Researcher: What is the target?

Modeller: A bacterial transposase IS200-like domain-containing protein, possibly shown as just one domain. Such enzymes help mobile DNA move.

Target sequence: MSYTNLFYHIVFSTKDRRPVLSDELLPRVIHYIGGIVRQLRGQLLEGGGIEDHVHLAAIVHPASALADFIRTLKSNSTGWVHTTFPDKADFGWQDGYAAFTVSSSVLPKVKHYIRSQKEHHKEMSFTEELIALLQKHGVEYDERYIGV

Researcher: Where does the binder sit, and what is it?

Modeller: It sits on a helical face with Lys109, His112, Tyr113, Glu128 and Lys136, plus nearby loops: Asp16 to Pro19, Glu51, and His121 to Ser125. Charge of both signs lies beside greasy and aromatic patches. The binder is an antibody Fv, with a heavy chain (HC) and a light chain (LC), each numbered sequentially.

Starting binder, HC then LC: VH: QVQLQQSDAELVKPGASVKISCKASGYNIEYSYIHWVKQKPEQGLEWIGYILLYLDIIKYNEKFKGKATLTADKSSSTAYMQLNSLTSEDSAVYFCKMLRGSYWGQGTTLTVSS VL: DIVMTQSQKFMSTSLGNRVSVTCKASQNVNYAVAWFQQKPGQSPKTLIYSAILRTSGVPDRFTGSGSGTDFTLTINNVQSEDLAEYFCQQSNGLSRTFGGGTKLEIK

Predicted complex (target, then binder):
């Protein structure tokens, strides 16, 4: 018998960081992503974001390859947006993502941070936030080539 | 509504230090970027830096490293900026701001005079 | 540092006219541009963020446009209360820089 709690904080942006995730669209995209996560045998613990990116706190099934998991979230949500909103045929996600493991003791703070994205947080670019997360988690990066 | 109340104007001597406060009424500052901006007449606006308590991050404009020190106290919902080794070039109005500049403090005028 | 250039330091217009304030970045900043209004003796106020999005409570006659390196704040139907200085700011990456400002006068 195997026991796992594999918590991830996942972040990715809209293509070219276009500010297209409106107050109407963002919650619906997050809700749809939650459905995809369940189909992949995971659980969406928290979702949020602002106009140019999303944050997800999710449980990922141990049989899932993380890259394939995230690719499926992005491709299926793009297809759904195109089908549901014909005037948004140019909607897309930027290539790439950031993902960090989250301990159960830190999870409540991460969830609160994700909920706060829209109302209390955003006065800086996505790039600056991403760099801050990479630094906190000890991930190497080249400032000239940051994009997710 | 969030209101940012800054400490009163300061008149100080060269070489001294000053600590300017910015209190956010009814708001948990832990998850917000709190920025500081300097404004001199005729020189416009300069970004000093920001503090974000949640990620334990403080970022400074290189021009202000060693000059400014940013701190914050989440229990009092107050951010602070200390300016050290004051000269006449530090005479300016200093603003705190947050939430995409939806909220700016009223400004704190600092005068450095011998 | 990314330099933000507002080539016109002063502009004059009449009530009801359309005016456009421009801002050019020295390198690509995507959509990471904000526009601020500062009336004499007051704190700045954010009008536009992410190049094109209005802050809550800002009248519809203020619009932002552009991306990359060229940005415009357009004020339609100029009102007497629009007498102010207007600044752009970039926040792409790790730095922030302001434009030099454009003072709008109303004749």
């Amino acid at each position: 018998m195997s026991y796992t709690n594999l918590f991830y904080h996942i972040v990715f942006s809209t293509k070219d960081r276009r500010p297209v995730l409106s107050d109407e669209l963002l919650p619906r995209v997050i809700h749809y992503i939650g459905g995809i996560v369940r189909q992949l045998r995971g659980q969406l613990l928290e979702g949020g974001g602002i106009e140019d990116h999303v944050h997800l706190a999710a449980i990922v099934h141990p049989a899932s390859a993380l890259a394939d998991f995230i690719r499926t979230l992005k491709s299926n949500s793009t297809g759904w947006v195109h089908t549901t909103f014909p005037d948004k045929a140019d909607f897309g996600w930027q290539d790439g993502y950031a993902a960090f493991t989250v301990s159960s003791s830190v999870l409540p703070k991460v969830k609160h941070y994700i909920r706060s994205q829209k109302e209390h947080h955003k006065e800086m670019s996505f790039t600056e936030e991403l760099i801050a997360l990479l630094q906190k988690h000890g991930v190497e990066y080249d400032e000239r080539y940051i994009g997710v | 509504q969030v209101q940012l109340q800054q400490s009163d104007a300061e008149l100080v001597k060269p070489g001294a230090s000053v600590k300017i406060s910015c209190k956010a009424s009814g708001y948990n500052i832990e998850y917000s970027y709190i920025h500081w901006v300097k404004q001199k007449p005729e020189q416009g606006l300069e970004w000093i830096g920001y503090i974000l308590l949640y990620l334990d991050i403080i970022k400074y404009n290189e021009k202000f490293k060693g000059k400014a020190t940013l701190t914050a106290d989440k229990s009092s919902s107050t951010a602070y900026m200390q300016l050290n080794s004051l000269t006449s070039e530090d005479s300016a109005v200093y603003f705190c701001k947050m939430l995409r500049g939806s909220y700016w403090g009223q400004g704190t005028t600092l005068t450095v005079s011998s | 540092d990314i330099v933000m250039t507002q080539s016109q330091k002063f502009m004059s217009t009449s009530l009801g006219n359309r005016v456009s304030v421009t801002c050019k970045a020295s390198q690509n900043v995507n959509y990471a541009v904000a526009w601020f209004q500062q009336k004499p003796g007051q704190s700045p106020k954010t009008l536009i963020y992410s190049a094109i999005l209005r802050t809550s409570g800002v009248p519809d006659r203020f619009t932002g446009s552009g991306s990359g390196t060229d940005f415009t704040l357009t004020i339609n139907n100029v009102q007497s209360e629009d007498l102010a200085e207007y600044f752009c700011q970039q926040s792409n990456g790790l730095s922030r820089t302001f434009g030099g400002g454009t003072k709008l006068e109303i004749k």

Researcher: How are binding and structure judged?

Modeller: Every verdict on binding comes from a computed estimate of the interface, and the structures are modelled too; nothing here is measured.

Researcher: The first step combines HC L99P and R100Y, in CDR-H3, with LC L94G, in CDR-L3. Up, down, or flat?

Modeller: Down, by prediction, so the start remains the best design so far. In it, HC Leu99 packs on target His120, HC Arg100 forms a salt bridge with Glu51, and LC Leu94 packs on Ile131 and Glu143. The variant has no reliable modelled pose. One likely factor is the loss of Arg100's positive charge beside acidic residues, but the three substitutions can't be separated.

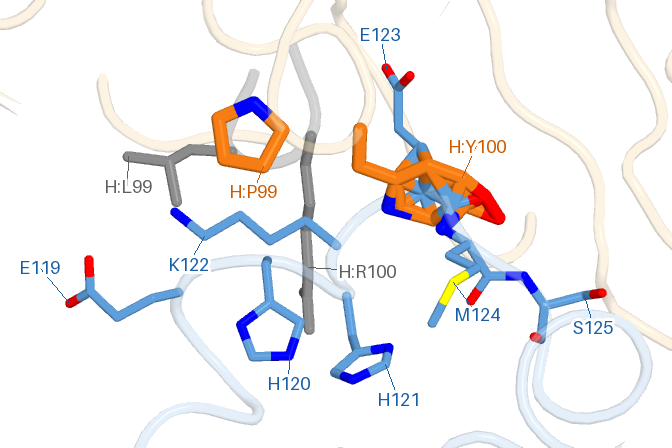
HC L99P and R100Y near target His120, Lys122 and Glu123, with the old side chains gray, the new ones orange and the target blue. Here and below, any dashes link polar atoms that lie close in one sampled model; the text follows the consensus of the predictions, so the two can differ.

Researcher: Next, from the same design, HC Y27P in CDR-H1 and HC L55I in CDR-H2. Would they strengthen the grip on the target?

Modeller: No, the predicted grip is far weaker, and the pair is dropped. Tyr27 packs on target His120, and Leu55 on Leu133 and Lys136. The variant's pose is too uncertain to read. Proline removes an aromatic ring at 27, which may contribute; the share due to L55I is unknown.

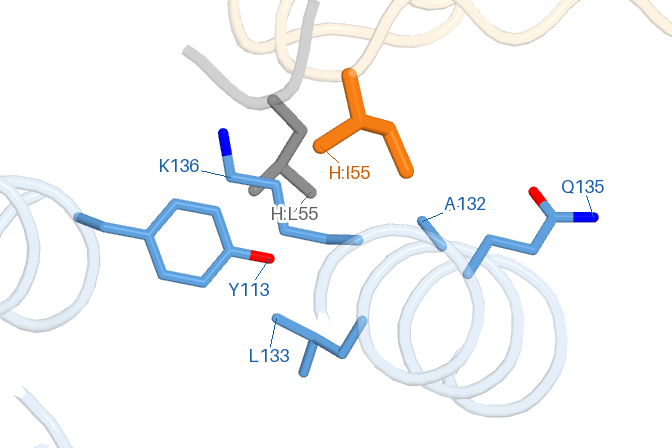
HC L55I near target Leu133 and Lys136.

Researcher: Now HC L53S and Y54L, both in CDR-H2, with LC N30Y in CDR-L1. Better, worse, or the same as the best design so far?

Modeller: Far better, the predictions say, so all three substitutions are carried forward. HC Leu54 keeps Tyr54's packing on target Lys109 and Tyr113 and adds His112. LC Tyr30 still packs on Arg17, as Asn30 does, and also reaches Asp16. HC residue 53 has no steady contact before or after. The larger LC side chain probably helps cover the loop, though the step doesn't isolate it.

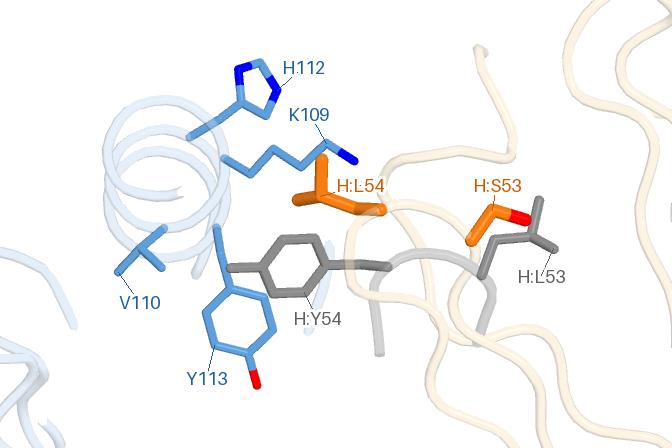
HC Y54L and L53S near target Lys109, His112 and Tyr113.

Researcher: On that new best, LC Y49D, in the framework, and LC R96L, in CDR-L3. Do they compromise binding?

Modeller: Yes, binding is predicted to be badly compromised, and neither is kept. Tyr49 packs on target Glu51, while Arg96 forms salt bridges with Glu123 and Glu128. No trustworthy pose shows what replaces them. The charge change is unfavorable at both places: an acid arrives near Glu51, and a positive charge leaves two glutamates. That is a plausible cause, not a proven one.

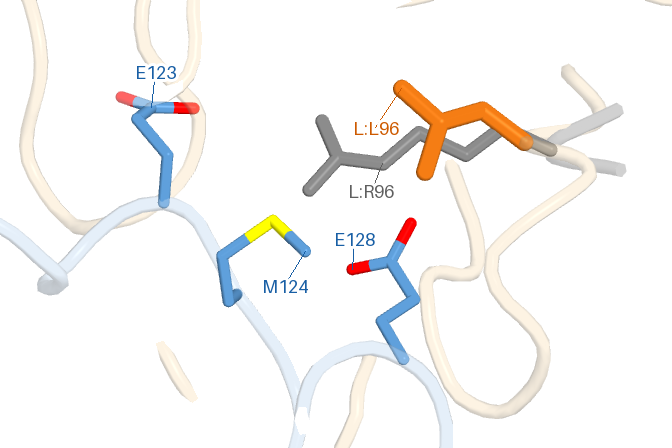
LC R96L near target Glu123, Met124 and Glu128, with the variant laid onto the earlier design's pose.

Researcher: HC Y50S in CDR-H2 and HC R100K in CDR-H3: up, down, or flat?

Modeller: Flat, as modelled, so the best design so far stands. Ser50 loses Tyr50's packing on target Met124. Lys100 gives up Arg100's salt bridge with Glu51 and its contacts at Lys122 and Glu123, packing on His120 instead. Elsewhere, HC Leu55 gains contacts with Val110 and Lys136, which may offset some of the loss.

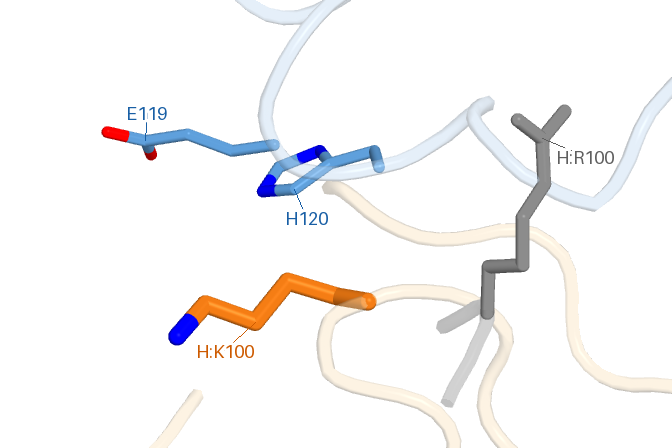
HC R100K near target Glu119 and His120, with the old binder laid onto the new pose.

Researcher: Would HC Y33H, in CDR-H1, with HC L54K and L55Y, in CDR-H2, strengthen the hold?

Modeller: No, it is expected to be far weaker, and the step is rejected. Tyr33 hydrogen-bonds to target Tyr113 and packs on it, His121 and Met124. Leu54 packs on Lys109, His112 and Tyr113; Leu55 also packs on Lys109 and Tyr113. The new pose is unclear. L54K would bring a positive charge towards Lys109, a likely handicap, but blame can't be divided.

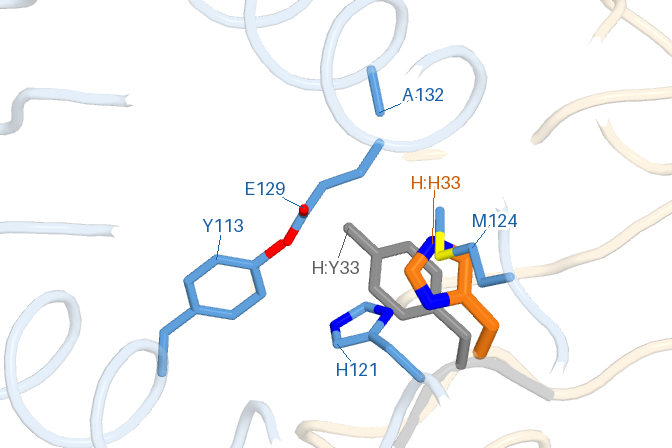
HC Y33H near target Tyr113, His121 and Met124.

Researcher: HC H35K in CDR-H1, LC Y30D in CDR-L1 and LC S91L in CDR-L3: better, worse, or the same?

Modeller: Far worse, according to the predictions, so nothing changes. Yet the new contacts look reasonable: HC Lys35 pairs with target Glu123, where His35 only packs, and LC Asp30 pairs with Arg17, though it loses Tyr30's packing there and on Asp16. LC Leu91 keeps the backbone hydrogen bond to Ser125 and shifts its packing from Glu128 to Glu123. These contacts don't explain so large a drop.

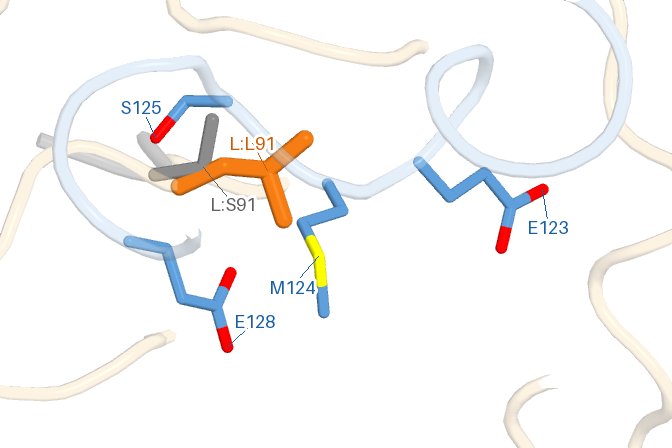
LC S91L near target Glu123, Ser125 and Glu128.

Researcher: Do HC Y33T in CDR-H1 and LC Y31N in CDR-L1 compromise binding?

Modeller: Yes, the computed binding is worse, and the earlier design is retained. HC Thr33 keeps only Met124 of Tyr33's contacts, losing Tyr113 and His121. LC Tyr31 packs on target Arg18 and Pro19; Asn31 has no steady contact. Both new side chains are smaller and lack an aromatic ring, which probably leaves the surface less well covered.

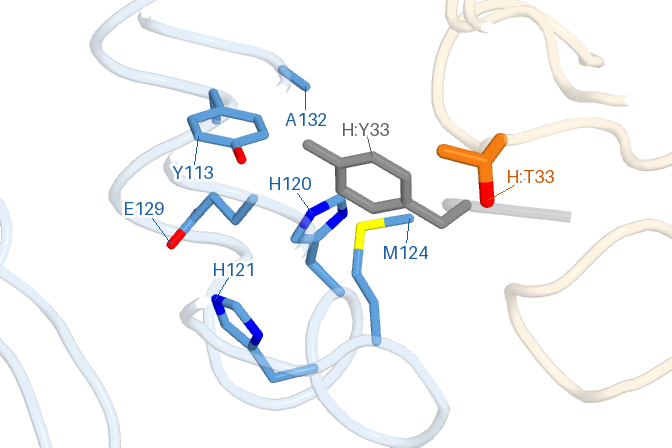
HC Y33T near target Tyr113, His121 and Met124.

Researcher: HC L55H in CDR-H2, HC G101V in CDR-H3 and LC R96Y in CDR-L3: up, down, or flat?

Modeller: Down, and by a large predicted margin; the trio is discarded. HC Leu55 packs on target Lys109 and Tyr113, and its backbone hydrogen-bonds to Lys136. HC Gly101 makes only slight contact with Glu123, whereas LC Arg96 pairs with Glu123 and Glu128. The variant's pose can't be relied on. Losing Arg96's charge is a probable cost, though not necessarily the main one.

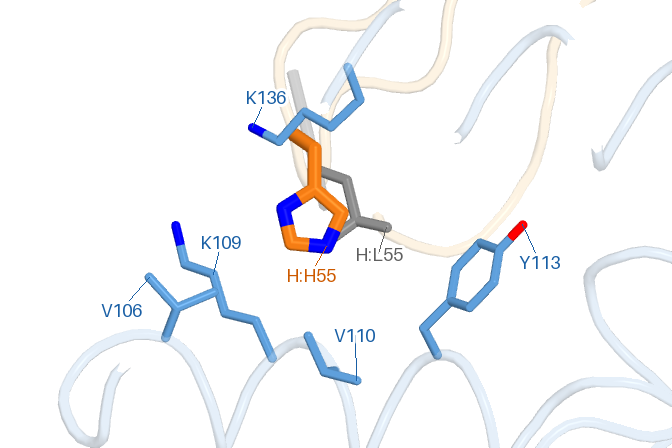
HC L55H near target Lys109, Tyr113 and Lys136, with the variant laid onto the earlier design's pose.

Researcher: Would HC L55E, in CDR-H2, and HC K97Y, in CDR-H3, strengthen the interface?

Modeller: No, they are predicted to weaken it greatly, so both are left out. Glu55 has none of Leu55's steady contacts, and Tyr97 lacks Lys97's salt bridge with target Glu123. HC Tyr33 also loses its contacts with Tyr113. Swapping a greasy side chain for a charged one, and a charged one for a neutral one, plausibly hurts both spots.

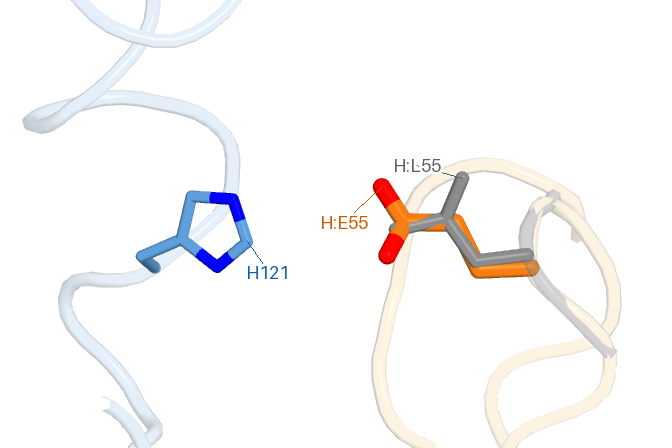
HC L55E near target His121, with the old binder laid onto the new pose.

Researcher: LC Y31F in CDR-L1 and LC R96L in CDR-L3: better, worse, or the same?

Modeller: Worse, in the modelled ranking, and the best design so far is unchanged. Phe31 keeps Tyr31's packing on target Arg18 and Pro19. Leu96 still packs on Glu128 but loses the salt bridges with Glu123 and Glu128. HC Lys97's salt bridge with Glu123 goes too. The lost charge pairing is the likelier reason, although Y31F isn't cleared.

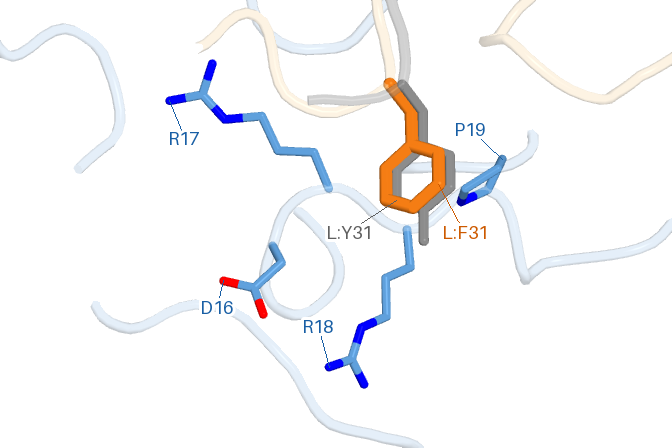
LC Y31F near target Arg17, Arg18 and Pro19.

Researcher: Do HC S32Q and Y33E, in CDR-H1, with LC Y49D, in the framework, compromise binding?

Modeller: Yes, severely, by prediction, and none is adopted. HC Gln32 packs on target His120, which Ser32 hardly meets. HC Glu33 loses Tyr33's contacts with Tyr113 and sits near Glu123, while LC Asp49 sits near Glu51 in place of Tyr49's packing. Two new clashes of like charge probably outweigh Gln32's gain.

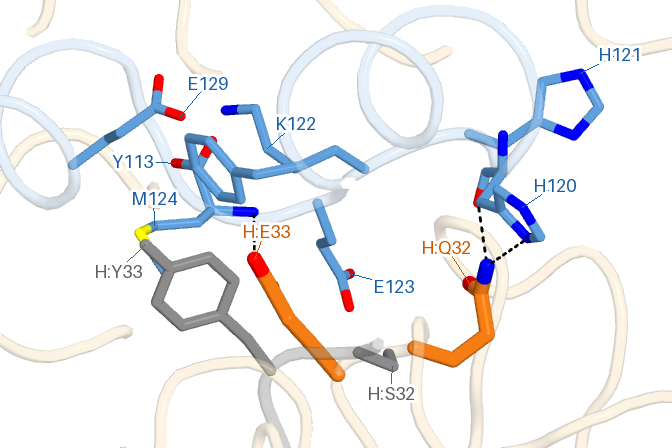
HC Y33E and S32Q near target Tyr113, His120 and Glu123.

Researcher: HC Y31N in CDR-H1 and LC N92L in CDR-L3: up, down, or flat?

Modeller: Flat, so far as the predictions can tell, and the pair isn't carried forward. HC Asn31 still packs on target His112 and adds hydrogen bonds to Ser116 and the backbone of His112. LC Leu92 loses Asn92's hydrogen bonds to Arg17 and Thr127, gaining a backbone one to Ser125. The polar gains and losses may roughly balance.

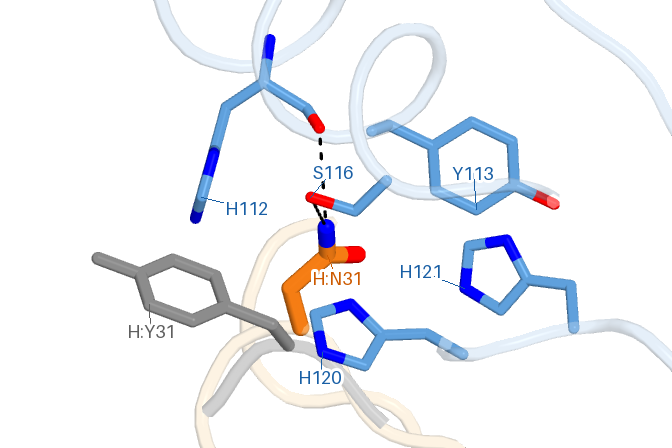
HC Y31N near target His112, Ser116 and His120.

Researcher: Would LC Y30W, in CDR-L1, and LC T55Y, in CDR-L2, strengthen the grip?

Modeller: Yes, the predicted binding is better, and both substitutions join the best design so far. Trp30 keeps Tyr30's packing on target Asp16 and Arg17 and adds a hydrogen bond to the backbone of Gly147. Tyr55 packs on Lys122 and Glu123, where Thr55 has no steady contact. Larger aromatic side chains probably cover more of the target here, but the two aren't tested apart.

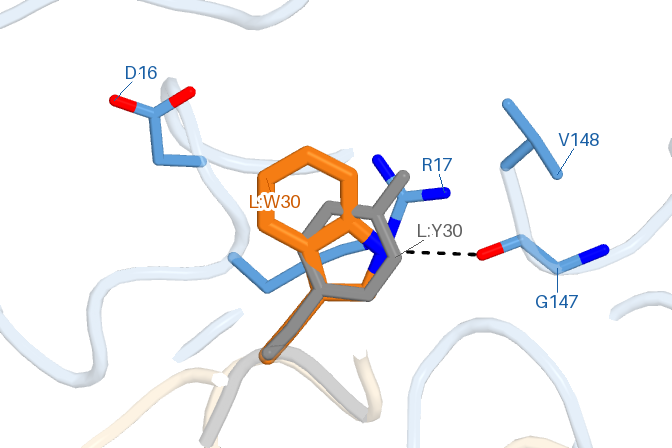
LC Y30W near target Asp16, Arg17 and Gly147.

Researcher: On this newest best, HC R100K in CDR-H3 and LC Y31M in CDR-L1: better, worse, or the same?

Modeller: Worse, on the computed evidence, so neither is kept. HC Arg100 now forms a salt bridge with target Glu119 and packs on it and His120; Lys100 only packs on Glu119. LC Tyr31 packs on Arg17, Arg18 and Pro19, while Met31 has no steady contact. The lost aromatic ring is one plausible reason. R100K also appears in the earlier flat step, so it can't simply be blamed.

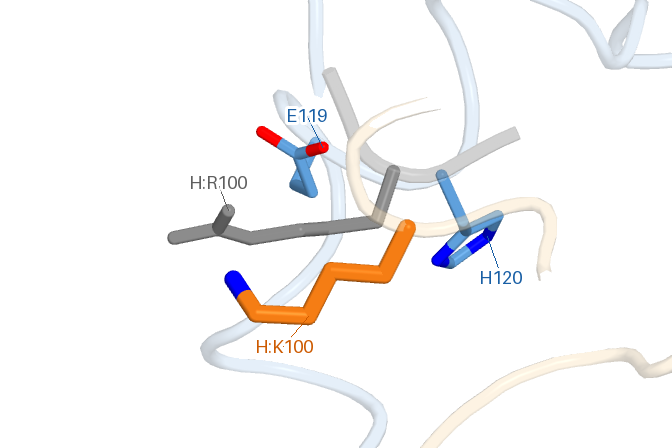
HC R100K near target Glu119 and His120.

Researcher: Which design finishes best?

Modeller: The one with HC L53S and Y54L and LC N30W and T55Y relative to the start. It is predicted to bind far better than the start.

Final binder, HC then LC: VH: QVQLQQSDAELVKPGASVKISCKASGYNIEYSYIHWVKQKPEQGLEWIGYILSLLDIIKYNEKFKGKATLTADKSSSTAYMQLNSLTSEDSAVYFCKMLRGSYWGQGTTLTVSS VL: DIVMTQSQKFMSTSLGNRVSVTCKASQNVWYAVAWFQQKPGQSPKTLIYSAILRYSGVPDRFTGSGSGTDFTLTINNVQSEDLAEYFCQQSNGLSRTFGGGTKLEIK

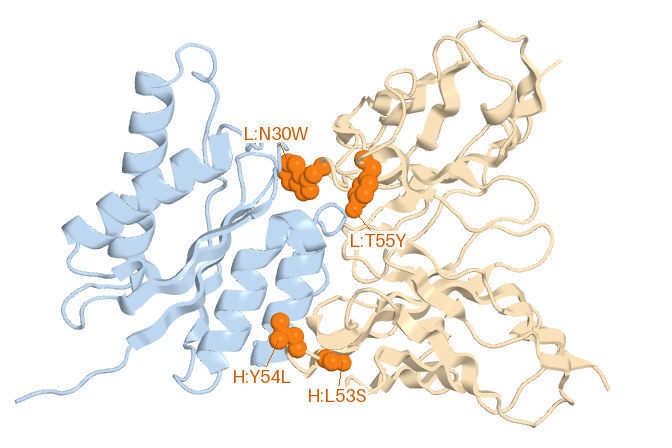
The whole final complex, with the target pale blue, the binder pale orange and the side chains that differ from the start shown as orange spheres.

Researcher: So what does this target want from a binder?

Modeller: The predictions favor a greasy, aromatic heavy-chain surface over the helix. Leu54 and Leu55 lie against Lys109 and Tyr113, and Tyr33 meets Tyr113 and Met124. Every replacement tried at 33 or 55 ranks worse, though always alongside other substitutions.

Researcher: And the light chain?

Modeller: Large aromatics look favorable at 30 and 55, facing the Asp16–Arg17 loop and Lys122–Glu123. Tyr31 suits Arg18 and Pro19, and Tyr49 suits Glu51. Positive charge belongs near the glutamates: LC Arg96 by Glu123 and Glu128, HC Lys97 by Glu123.

Researcher: What should a designer avoid?

Modeller: Acids near Glu51 or Glu123, and loss of Arg96's charge; these recur in the weaker predictions, but never alone. HC 31 and 50 and LC 92 seem more forgiving, each from one flat, combined step. HC 100 is less settled: lysine appears in both a flat step and a worse one.